Scientist: The target is a DUF1804 family protein from Pseudomonas aeruginosa: MAHPKETRDALRRAYVLDRQSLEVAAAMFGVSGTARRWKQQAEAEGDDWDKAQSAQLLAGGGLEDVARQVLAGLVTQFQATMEAIQVDVDIKSPP

The starting binder is a nanobody: QVQLQESGGGLVQPGGSLRLSCAASGTDISEYPVGWYRQAPGKERELVASIGHGDRTYYAESVEGRFTISRDNVKNTLYLQMNSLKPEDTAMYYCRDMYKDSWGQGTQVTVSS

Co-folded model of the target and the binder:
């Protein structure tokens, strides 16, 4: 009934998406003896669960949205500054 | 195929109580972790409580001491007893088979005077 791949996928979801500690999630699924090995094996295969968890937090819009708003404001201010400089330069090209 | 049906939601005043039920078919909820999640408007869905291997339970800090998860293996039904309800508990509540990654349709809980 329980398959190792299905259980590992469920453990990954609990760690990455629900942000449960690995110890709590492993106990919940009855895999406390193997959970760290599975996480390490996934990392070696290019699936770093810590990075995935961080990416999900940022994709939820919190810190990334704030950073985007700050960057957008800085870009707007820089563009306004560059346009003020350009007003001093006569441009002959018509549209 | 796994089907989950929530019930028991409603409108309740602060300090009140509700018991949610989740009737399951196509899975044996006694074998795998099952849980309650909630989602308030404009917020991400969050795990509220789960019950898993060996009947181990987990509660989010915001509900610990007020909510109790349990399951009835004969009726194949998951419960959430919610006591001392607060306005911030207002949300759509979902039952989930955390192993098969199957969700119910949700039941609305509204805590308001």
């Amino acid at each position: 009934m329980a398959h190792p791949k299905e259980t590992r996928d469920a453990l990954r979801r609990a760690y990455v998406l629900d942000r449960q500690s690995l110890e709590v999630a492993a106990a919940m699924f009855g895999v406390s003896g193997t959970a760290r090995r599975w996480k390490q094996q996934a990392e070696a295969e290019g699936d770093d669960w810590d990075k995935a968890q961080s990416a999900q937090l940022l994709a939820g819009g919190g810190l990334e949205d704030v950073a985007r708003q700050v960057l957008a404001g800085l870009v707007t201010q820089f563009q306004a500054t560059m346009e003020a400089i350009q007003v001093d330069v006569d441009i002959k090209s018509p549209p | 195929q796994v089907q989950l049906q929530e019930s028991g939601g409603g409108l309740v005043q602060p300090g009140g109580s509700l018991r949610l039920s989740c009737a399951a078919s196509g899975t044996d909820i006694s074998e795998y972790p099952v849980g309650w999640y909630r989602q308030a408007p404009g917020k991400e869905r969050e795990l509220v409580a789960s019950i898993g291997h060996g009947d181990r339970t987990y509660y989010a800090e915001s509900v610990e001491g007020r909510f109790t998860i349990s399951r009835d293996n004969v009726k194949n039904t998951l419960y959430l007893q919610m006591n001392s309800l607060k306005p911030e508990d207002t949300a759509m509540y979902y039952c989930r088979d955390m192993y098969k990654d199957s969700w119910g349709q949700g039941t609305q809980v509204t805590v308001s005077s």

Where do they meet?

Colleague: On a mostly helical target surface, with charged Glu6, Arg13 and Asp18 beside Gln20 and a nonpolar patch of Val24, Ala27, Met28 and Phe29. The binder's CDR3 loop faces the charges, while CDR1 and CDR2 cover the patch. Numbering is sequential along each chain, not by an antibody scheme. All structures here are computer models, and the effects on binding are predicted from them, not measured.

Scientist: What happens in the opening round, with His53→Ile and Tyr58→Leu in the binder's CDR2?

Colleague: The variant is predicted to bind worse, so the start remains the baseline, the design each round builds on. Ile53 keeps the backbone hydrogen bond to target Met28, and both new side chains add packing. However, binder Leu47 loses its contact with target Gln20.

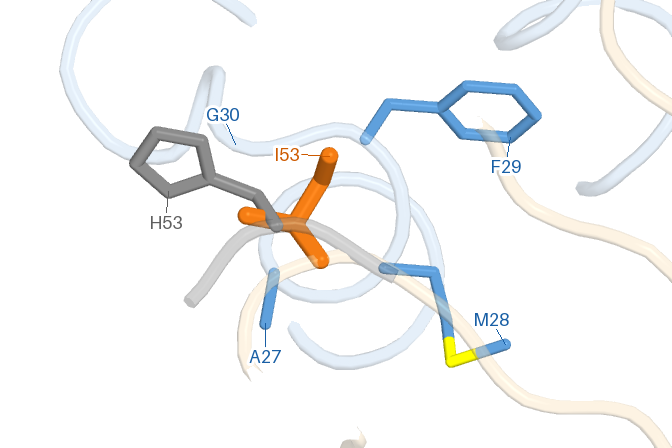
His53→Ile beside target Ala27 to Gly30, with the old side chain gray, the new one orange and target residues blue. These views use one predicted model apiece and draw its polar contacts as dashes; the text follows the consensus of the predictions, so the two can differ.

Scientist: And Pro33→Trp in CDR1, with Met98→Ile in CDR3?

Colleague: Predicted binding is far worse. In the baseline, Pro33 rests against target Met28 and Phe29, and Met98's backbone bonds to target Arg13. The variant cannot be placed reliably, so its contacts are unknown.

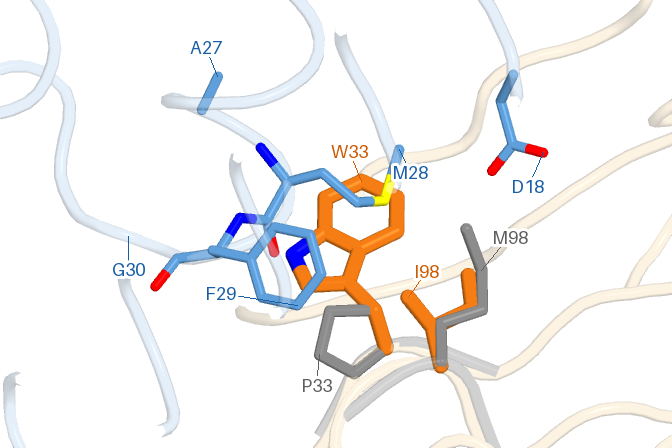
Pro33→Trp and Met98→Ile laid onto the baseline pose, near target Asp18, Met28 and Phe29.

Scientist: What about Ser50→Val in CDR2, with Met98→His?

Colleague: This pair is also predicted to bind far worse. Ser50 only grazes target Gln20 and Met28, and without a dependable model of the variant, neither edit can be singled out.

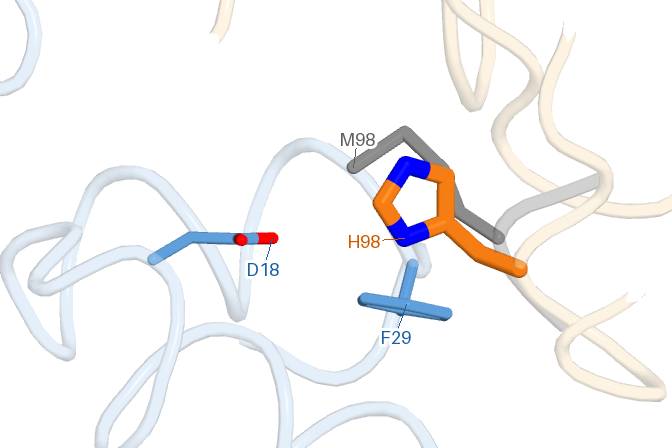
Met98→His near target Asp18 and Phe29.

Scientist: Suppose Ser50→Asp comes with Thr57→Phe?

Colleague: Again the prediction is much worse binding, with no trustworthy placement. Both original residues sit at the edge of target Met28. A charge beside that nonpolar side chain could be costly, as could the ring's bulk.

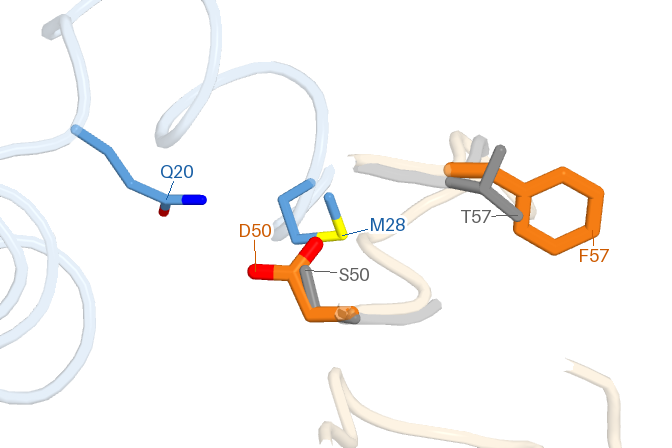
Ser50→Asp and Thr57→Phe laid onto the baseline pose, beside target Gln20 and Met28.

Scientist: How do Arg56→Met in CDR2 and Asp101→Tyr in CDR3 fare?

Colleague: That design is predicted to bind worse. Met56 reaches target Val24 as well as Ala27. Tyr101 still lies against target Arg13 but cannot make aspartate's salt bridge, and binder Met98 loses its bond to the same arginine. Those losses may outweigh the added packing.

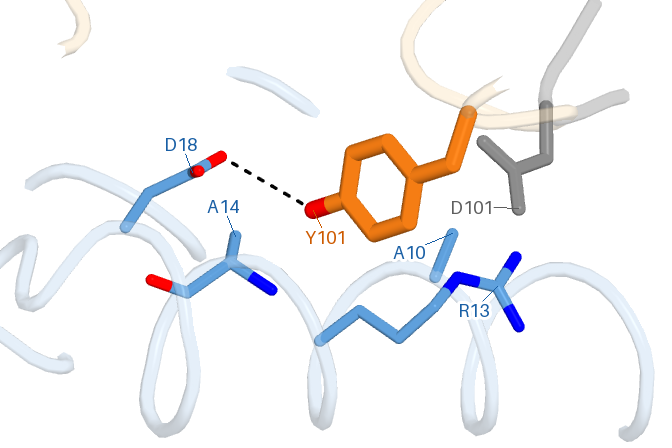
Asp101→Tyr among target Ala10, Arg13, Ala14 and Asp18.

Scientist: And Thr57→Pro with Tyr99→Ala?

Colleague: Worse binding is predicted. In CDR3, Tyr99 lies against target Ala2, Glu6 and Thr7 and hydrogen-bonds to target His3 and Glu6. Alanine keeps only the backbone bond to target Arg13, which plausibly explains the decline, though Pro57 also gives up a faint touch on target Met28.

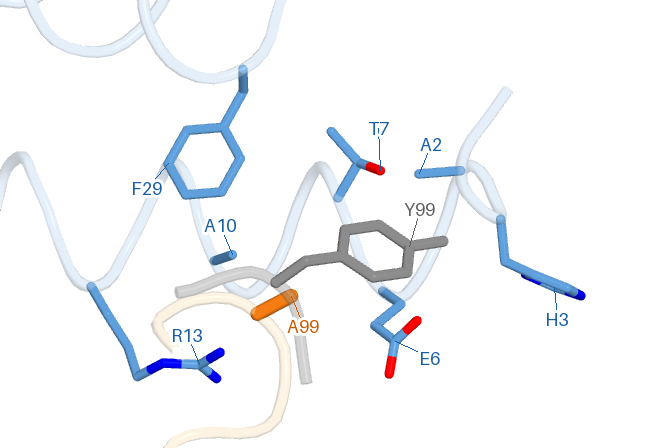
Tyr99→Ala with target Ala2, His3, Glu6, Thr7 and Arg13.

Scientist: What comes of Ile51→Thr and Arg56→Ile, both in CDR2?

Colleague: The result is predicted to bind better and becomes the baseline. Arg56 contacts target Ala27, whereas Ile56 covers target Met28 too, a sensible match between nonpolar surfaces. Position 51 stays marginal, so Ile56 is the likelier contributor. The gain comes although binder Lys100 loses its salt bridge to target Glu6.

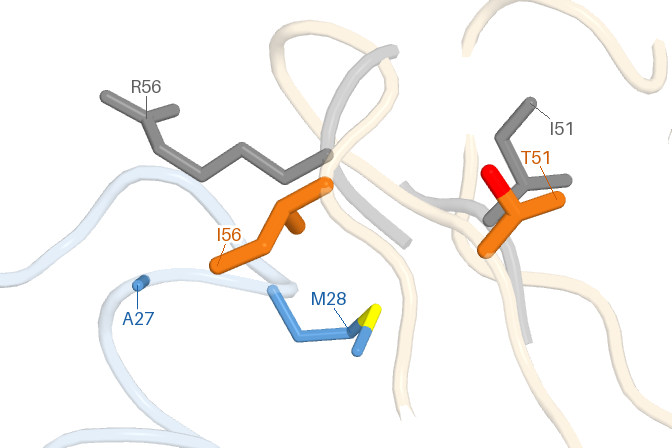
Arg56→Ile and Ile51→Thr beside target Ala27 and Met28.

Scientist: How about Tyr58→Asp with Tyr99→His?

Colleague: Binding is predicted to be far worse, and no convincing complex emerges. The baseline's Tyr58 leans on target Val24, and its Tyr99 on target Glu6 and Thr7. Aspartate may suit valine poorly, but histidine could share the blame.

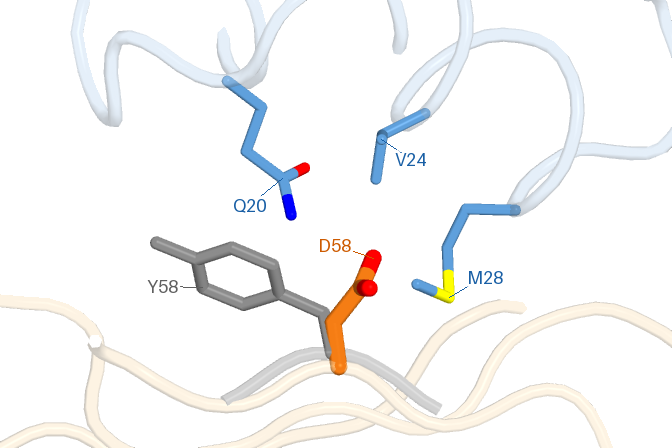
Tyr58→Asp laid onto the baseline pose, near target Gln20, Val24 and Met28.

Scientist: What does a round with Ser50→Tyr and Thr51→Met give?

Colleague: A design predicted to bind far worse. Tyr50 presses on target Met28, while binder Met51 and Ile56 lose touch with it. The large ring may disturb CDR2's fit, though with gains elsewhere, the contacts hardly explain so large a drop.

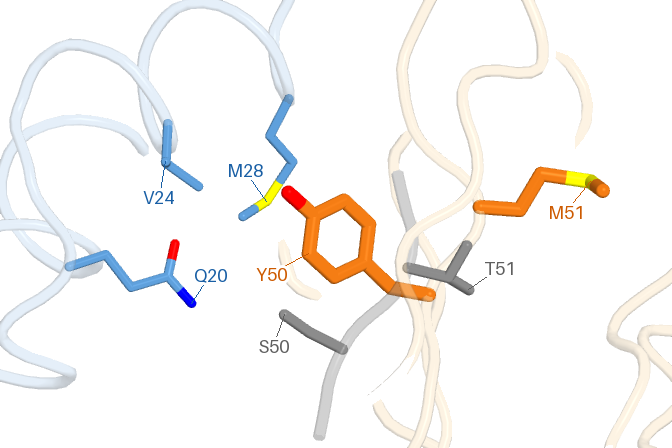
Ser50→Tyr and Thr51→Met with target Gln20, Val24 and Met28.

Scientist: And Ser50→Pro with Thr51→Tyr?

Colleague: Predicted binding is about the same, so the baseline stays. Pro50 meets target Met28, Tyr51 has no lasting contact, and binder Ile56 again loses Met28. A new hydrogen bond from binder Tyr58 to target Gln20 may help compensate.

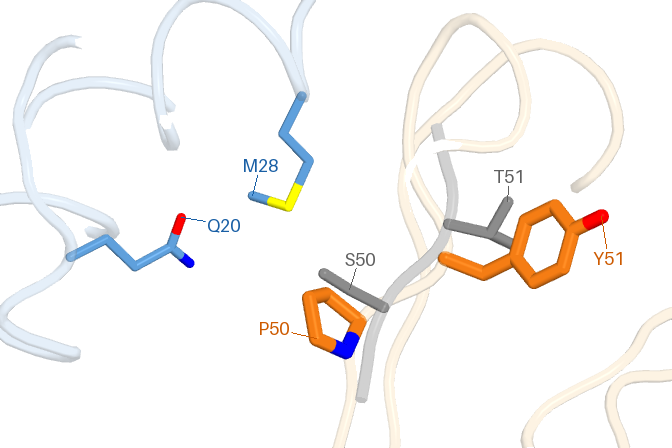
Ser50→Pro and Thr51→Tyr beside target Gln20 and Met28.

Scientist: What if His53→Ile is paired with Arg96→Glu in CDR3?

Colleague: It is predicted to bind far worse, with no reliable placement. Binder Arg96 sits near the like charge of target Arg13 but also forms a salt bridge with target Asp18. Glutamate would remove that bridge and might repel Asp18.

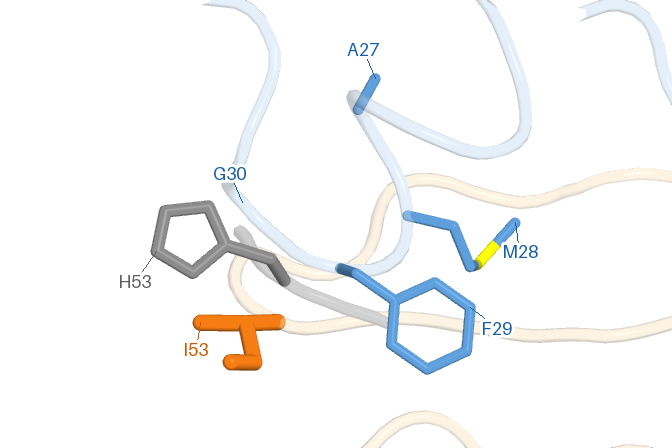
His53→Ile laid onto the baseline pose, beside target Ala27 to Gly30.

Scientist: And Pro33→His with Gly52→Met in CDR2?

Colleague: Much worse binding is predicted here too. Pro33 and Gly52 are compact residues next to target Met28, so larger ones may not fit. The variant's position is too uncertain to confirm that.

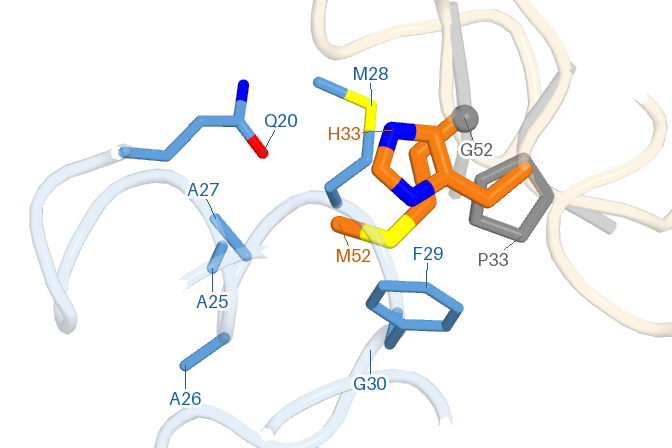
Pro33→His and Gly52→Met laid onto the baseline pose, near target Ala27, Met28 and Phe29.

Scientist: What about Pro33→Val with His53→Asp?

Colleague: The variant is predicted to bind far worse. Yet Val33 keeps proline's contacts with target Met28 and Phe29, and Asp53 keeps histidine's with target Met28 and Gly30. Target Glu6 trades a hydrogen bond with binder Tyr99 for a salt bridge with binder Lys100. The contacts leave this result unexplained.

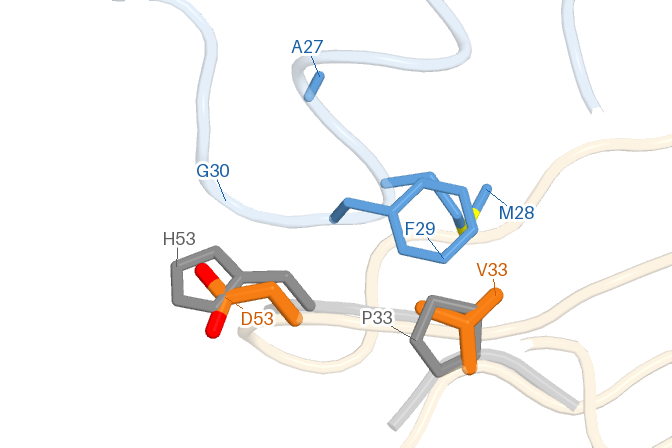
His53→Asp and Pro33→Val beside target Met28, Phe29 and Gly30.

Scientist: And Pro33→Val with Asp101→Trp?

Colleague: Far worse binding is again the prediction. Trp101 spreads over target Arg13, Ala14 and Leu17 but forfeits the Arg13 salt bridge, while binder Val33 and Ile56 both lose target Met28. The extra surface apparently cannot make up for those losses.

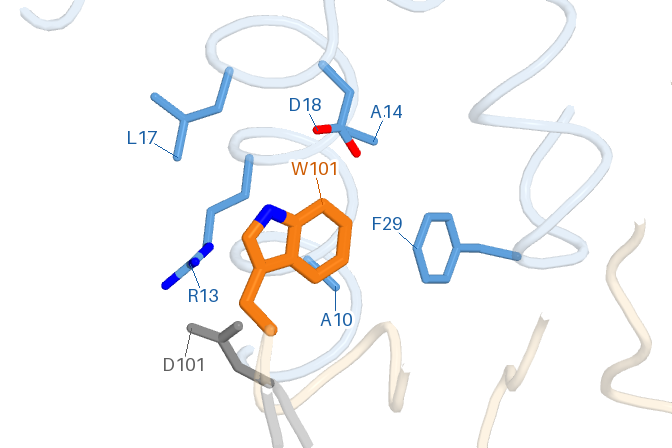
Asp101→Trp with target Arg13, Ala14 and Leu17.

Scientist: How do Thr51→Val and Tyr58→Met do?

Colleague: They leave predicted binding essentially unchanged and are not kept. Val51 only brushes target Met28, as threonine does, and Met58 takes over the contact with target Val24. The tyrosine ring seems dispensable.

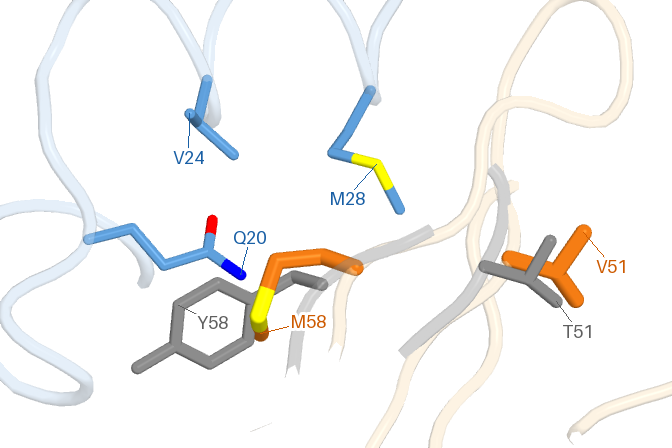
Tyr58→Met and Thr51→Val near target Gln20, Val24 and Met28.

Scientist: What about Ile56→Leu with Tyr58→Ala?

Colleague: This design is predicted to bind better, and both edits enter the baseline. Leu56 still covers target Ala27 and Met28. Ala58 largely withdraws from target Val24, while binder Ser50 gains a hydrogen bond to target Gln20. Removing the ring may let that polar pair settle together, though neither edit is tested alone.

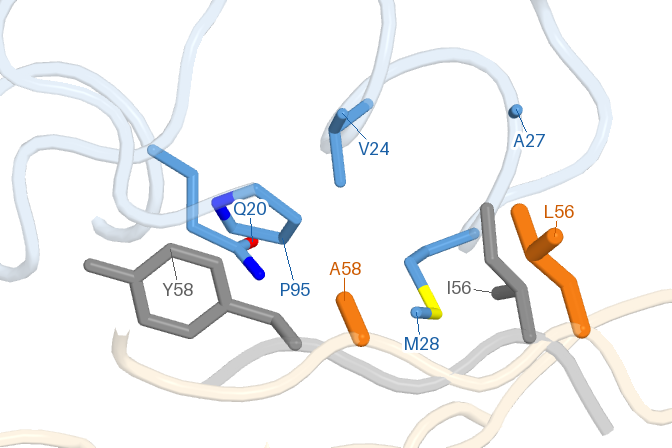
Ile56→Leu and Tyr58→Ala with target Gln20, Val24, Ala27 and Met28.

Scientist: And Leu56→Phe with Asp101→Trp?

Colleague: Predicted binding gets worse. Phe56 adds target Val24 to leucine's contacts, and Trp101 reaches target Leu17. But target Arg13 loses both its salt bridge and its bond to binder Met98's backbone, suggesting again that packing is a poor substitute there.

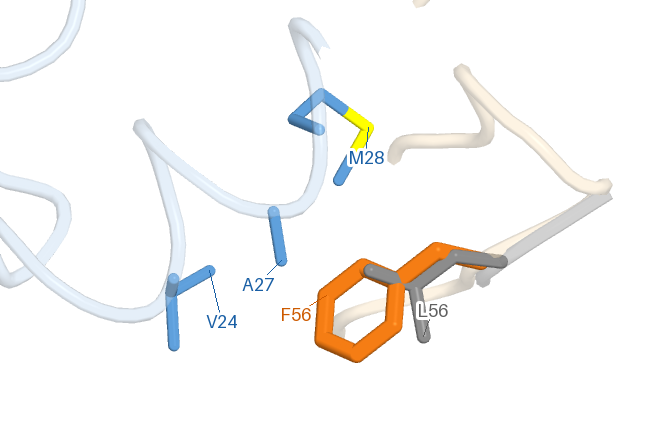
Leu56→Phe beside target Val24, Ala27 and Met28.

Scientist: What happens with Tyr59→Met in CDR2 and Asp101→Ser?

Colleague: The pair is predicted to bind worse. Position 59 has no stable contact before or after, and Ser101 touches target Arg13 without the salt bridge. With nothing else shifting, this points more directly to the value of Asp101's charge.

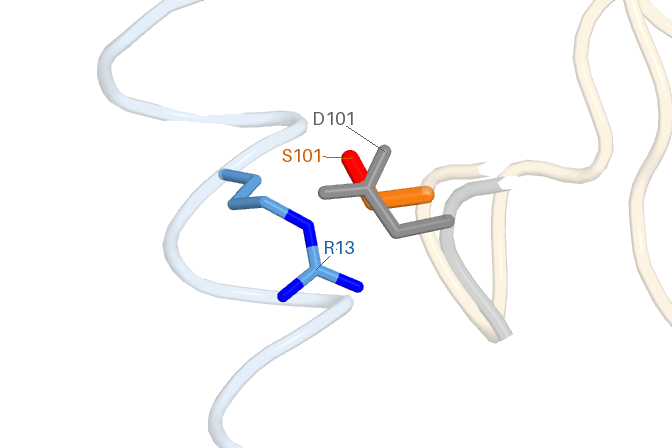
Asp101→Ser next to target Arg13.

Scientist: And Met98→Arg with Tyr99→Ile?

Colleague: Better binding is predicted, so both are kept. Arg98 retains the backbone bond to target Arg13 and engages target Asp18 by a salt bridge, Gln20 by a hydrogen bond and Phe29 by packing. Its long stem and charged tip seem suited to that mixed surface. Ile99 loses tyrosine's hydrogen bond to target Glu6 but still lies against target Glu6, Thr7 and Phe29. Binder Lys100 regains its bridge to Glu6, while binder Glu44 loses one to target Arg19 and binder Pro33 leaves target Met28.

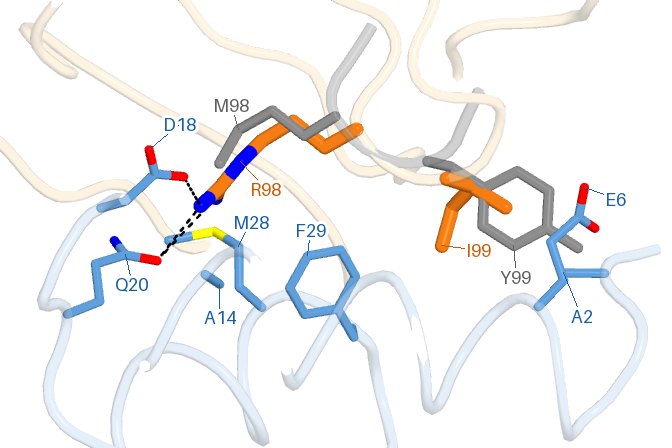
Tyr99→Ile and Met98→Arg among target Glu6, Asp18, Gln20 and Phe29.

Scientist: Which design is best overall?

Colleague: The one carrying Ile51→Thr, Arg56→Leu, Tyr58→Ala, Met98→Arg and Tyr99→Ile. It is predicted to bind far better than the start, with a confidently modelled interface: QVQLQESGGGLVQPGGSLRLSCAASGTDISEYPVGWYRQAPGKERELVASTGHGDLTAYAESVEGRFTISRDNVKNTLYLQMNSLKPEDTAMYYCRDRIKDSWGQGTQVTVSS

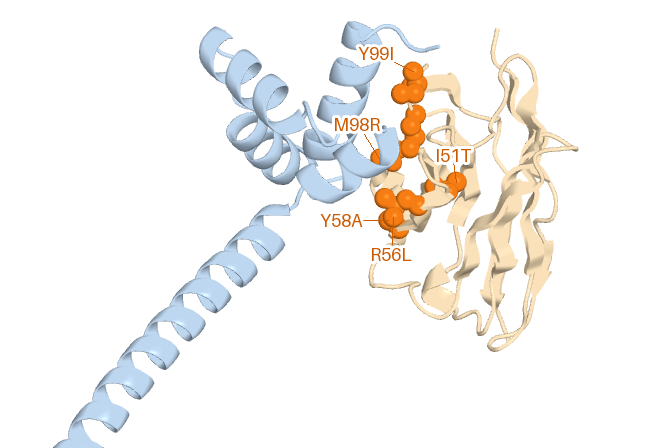
The final complex, with the target pale blue, the binder pale orange and side chains that differ from the start as orange spheres.

Scientist: So what does this target want from a binder?

Colleague: The edits come in pairs, so individual preferences are inferences. The predictions favor complementary charges in CDR3: Asp101 for target Arg13, Arg96 and Arg98 for target Asp18, and Lys100 for target Glu6. Binder position 99 seems to need enough bulk to pack, which isoleucine supplies.

At the nonpolar patch, they favor leucine or isoleucine at binder position 56 over target Ala27 and Met28, Pro33 against target Phe29, and His53 with its backbone bond to target Met28. A small residue at 58 goes with binder Ser50 bonding to target Gln20, while the binder's framework Tyr37 and Leu47 support the region around target Asp18.

They argue against replacing the binder's Pro33, reversing its charge at 96, crowding 50 or 52, putting aspartate at 50, 53 or 58, and trading Asp101's salt bridge for more packing.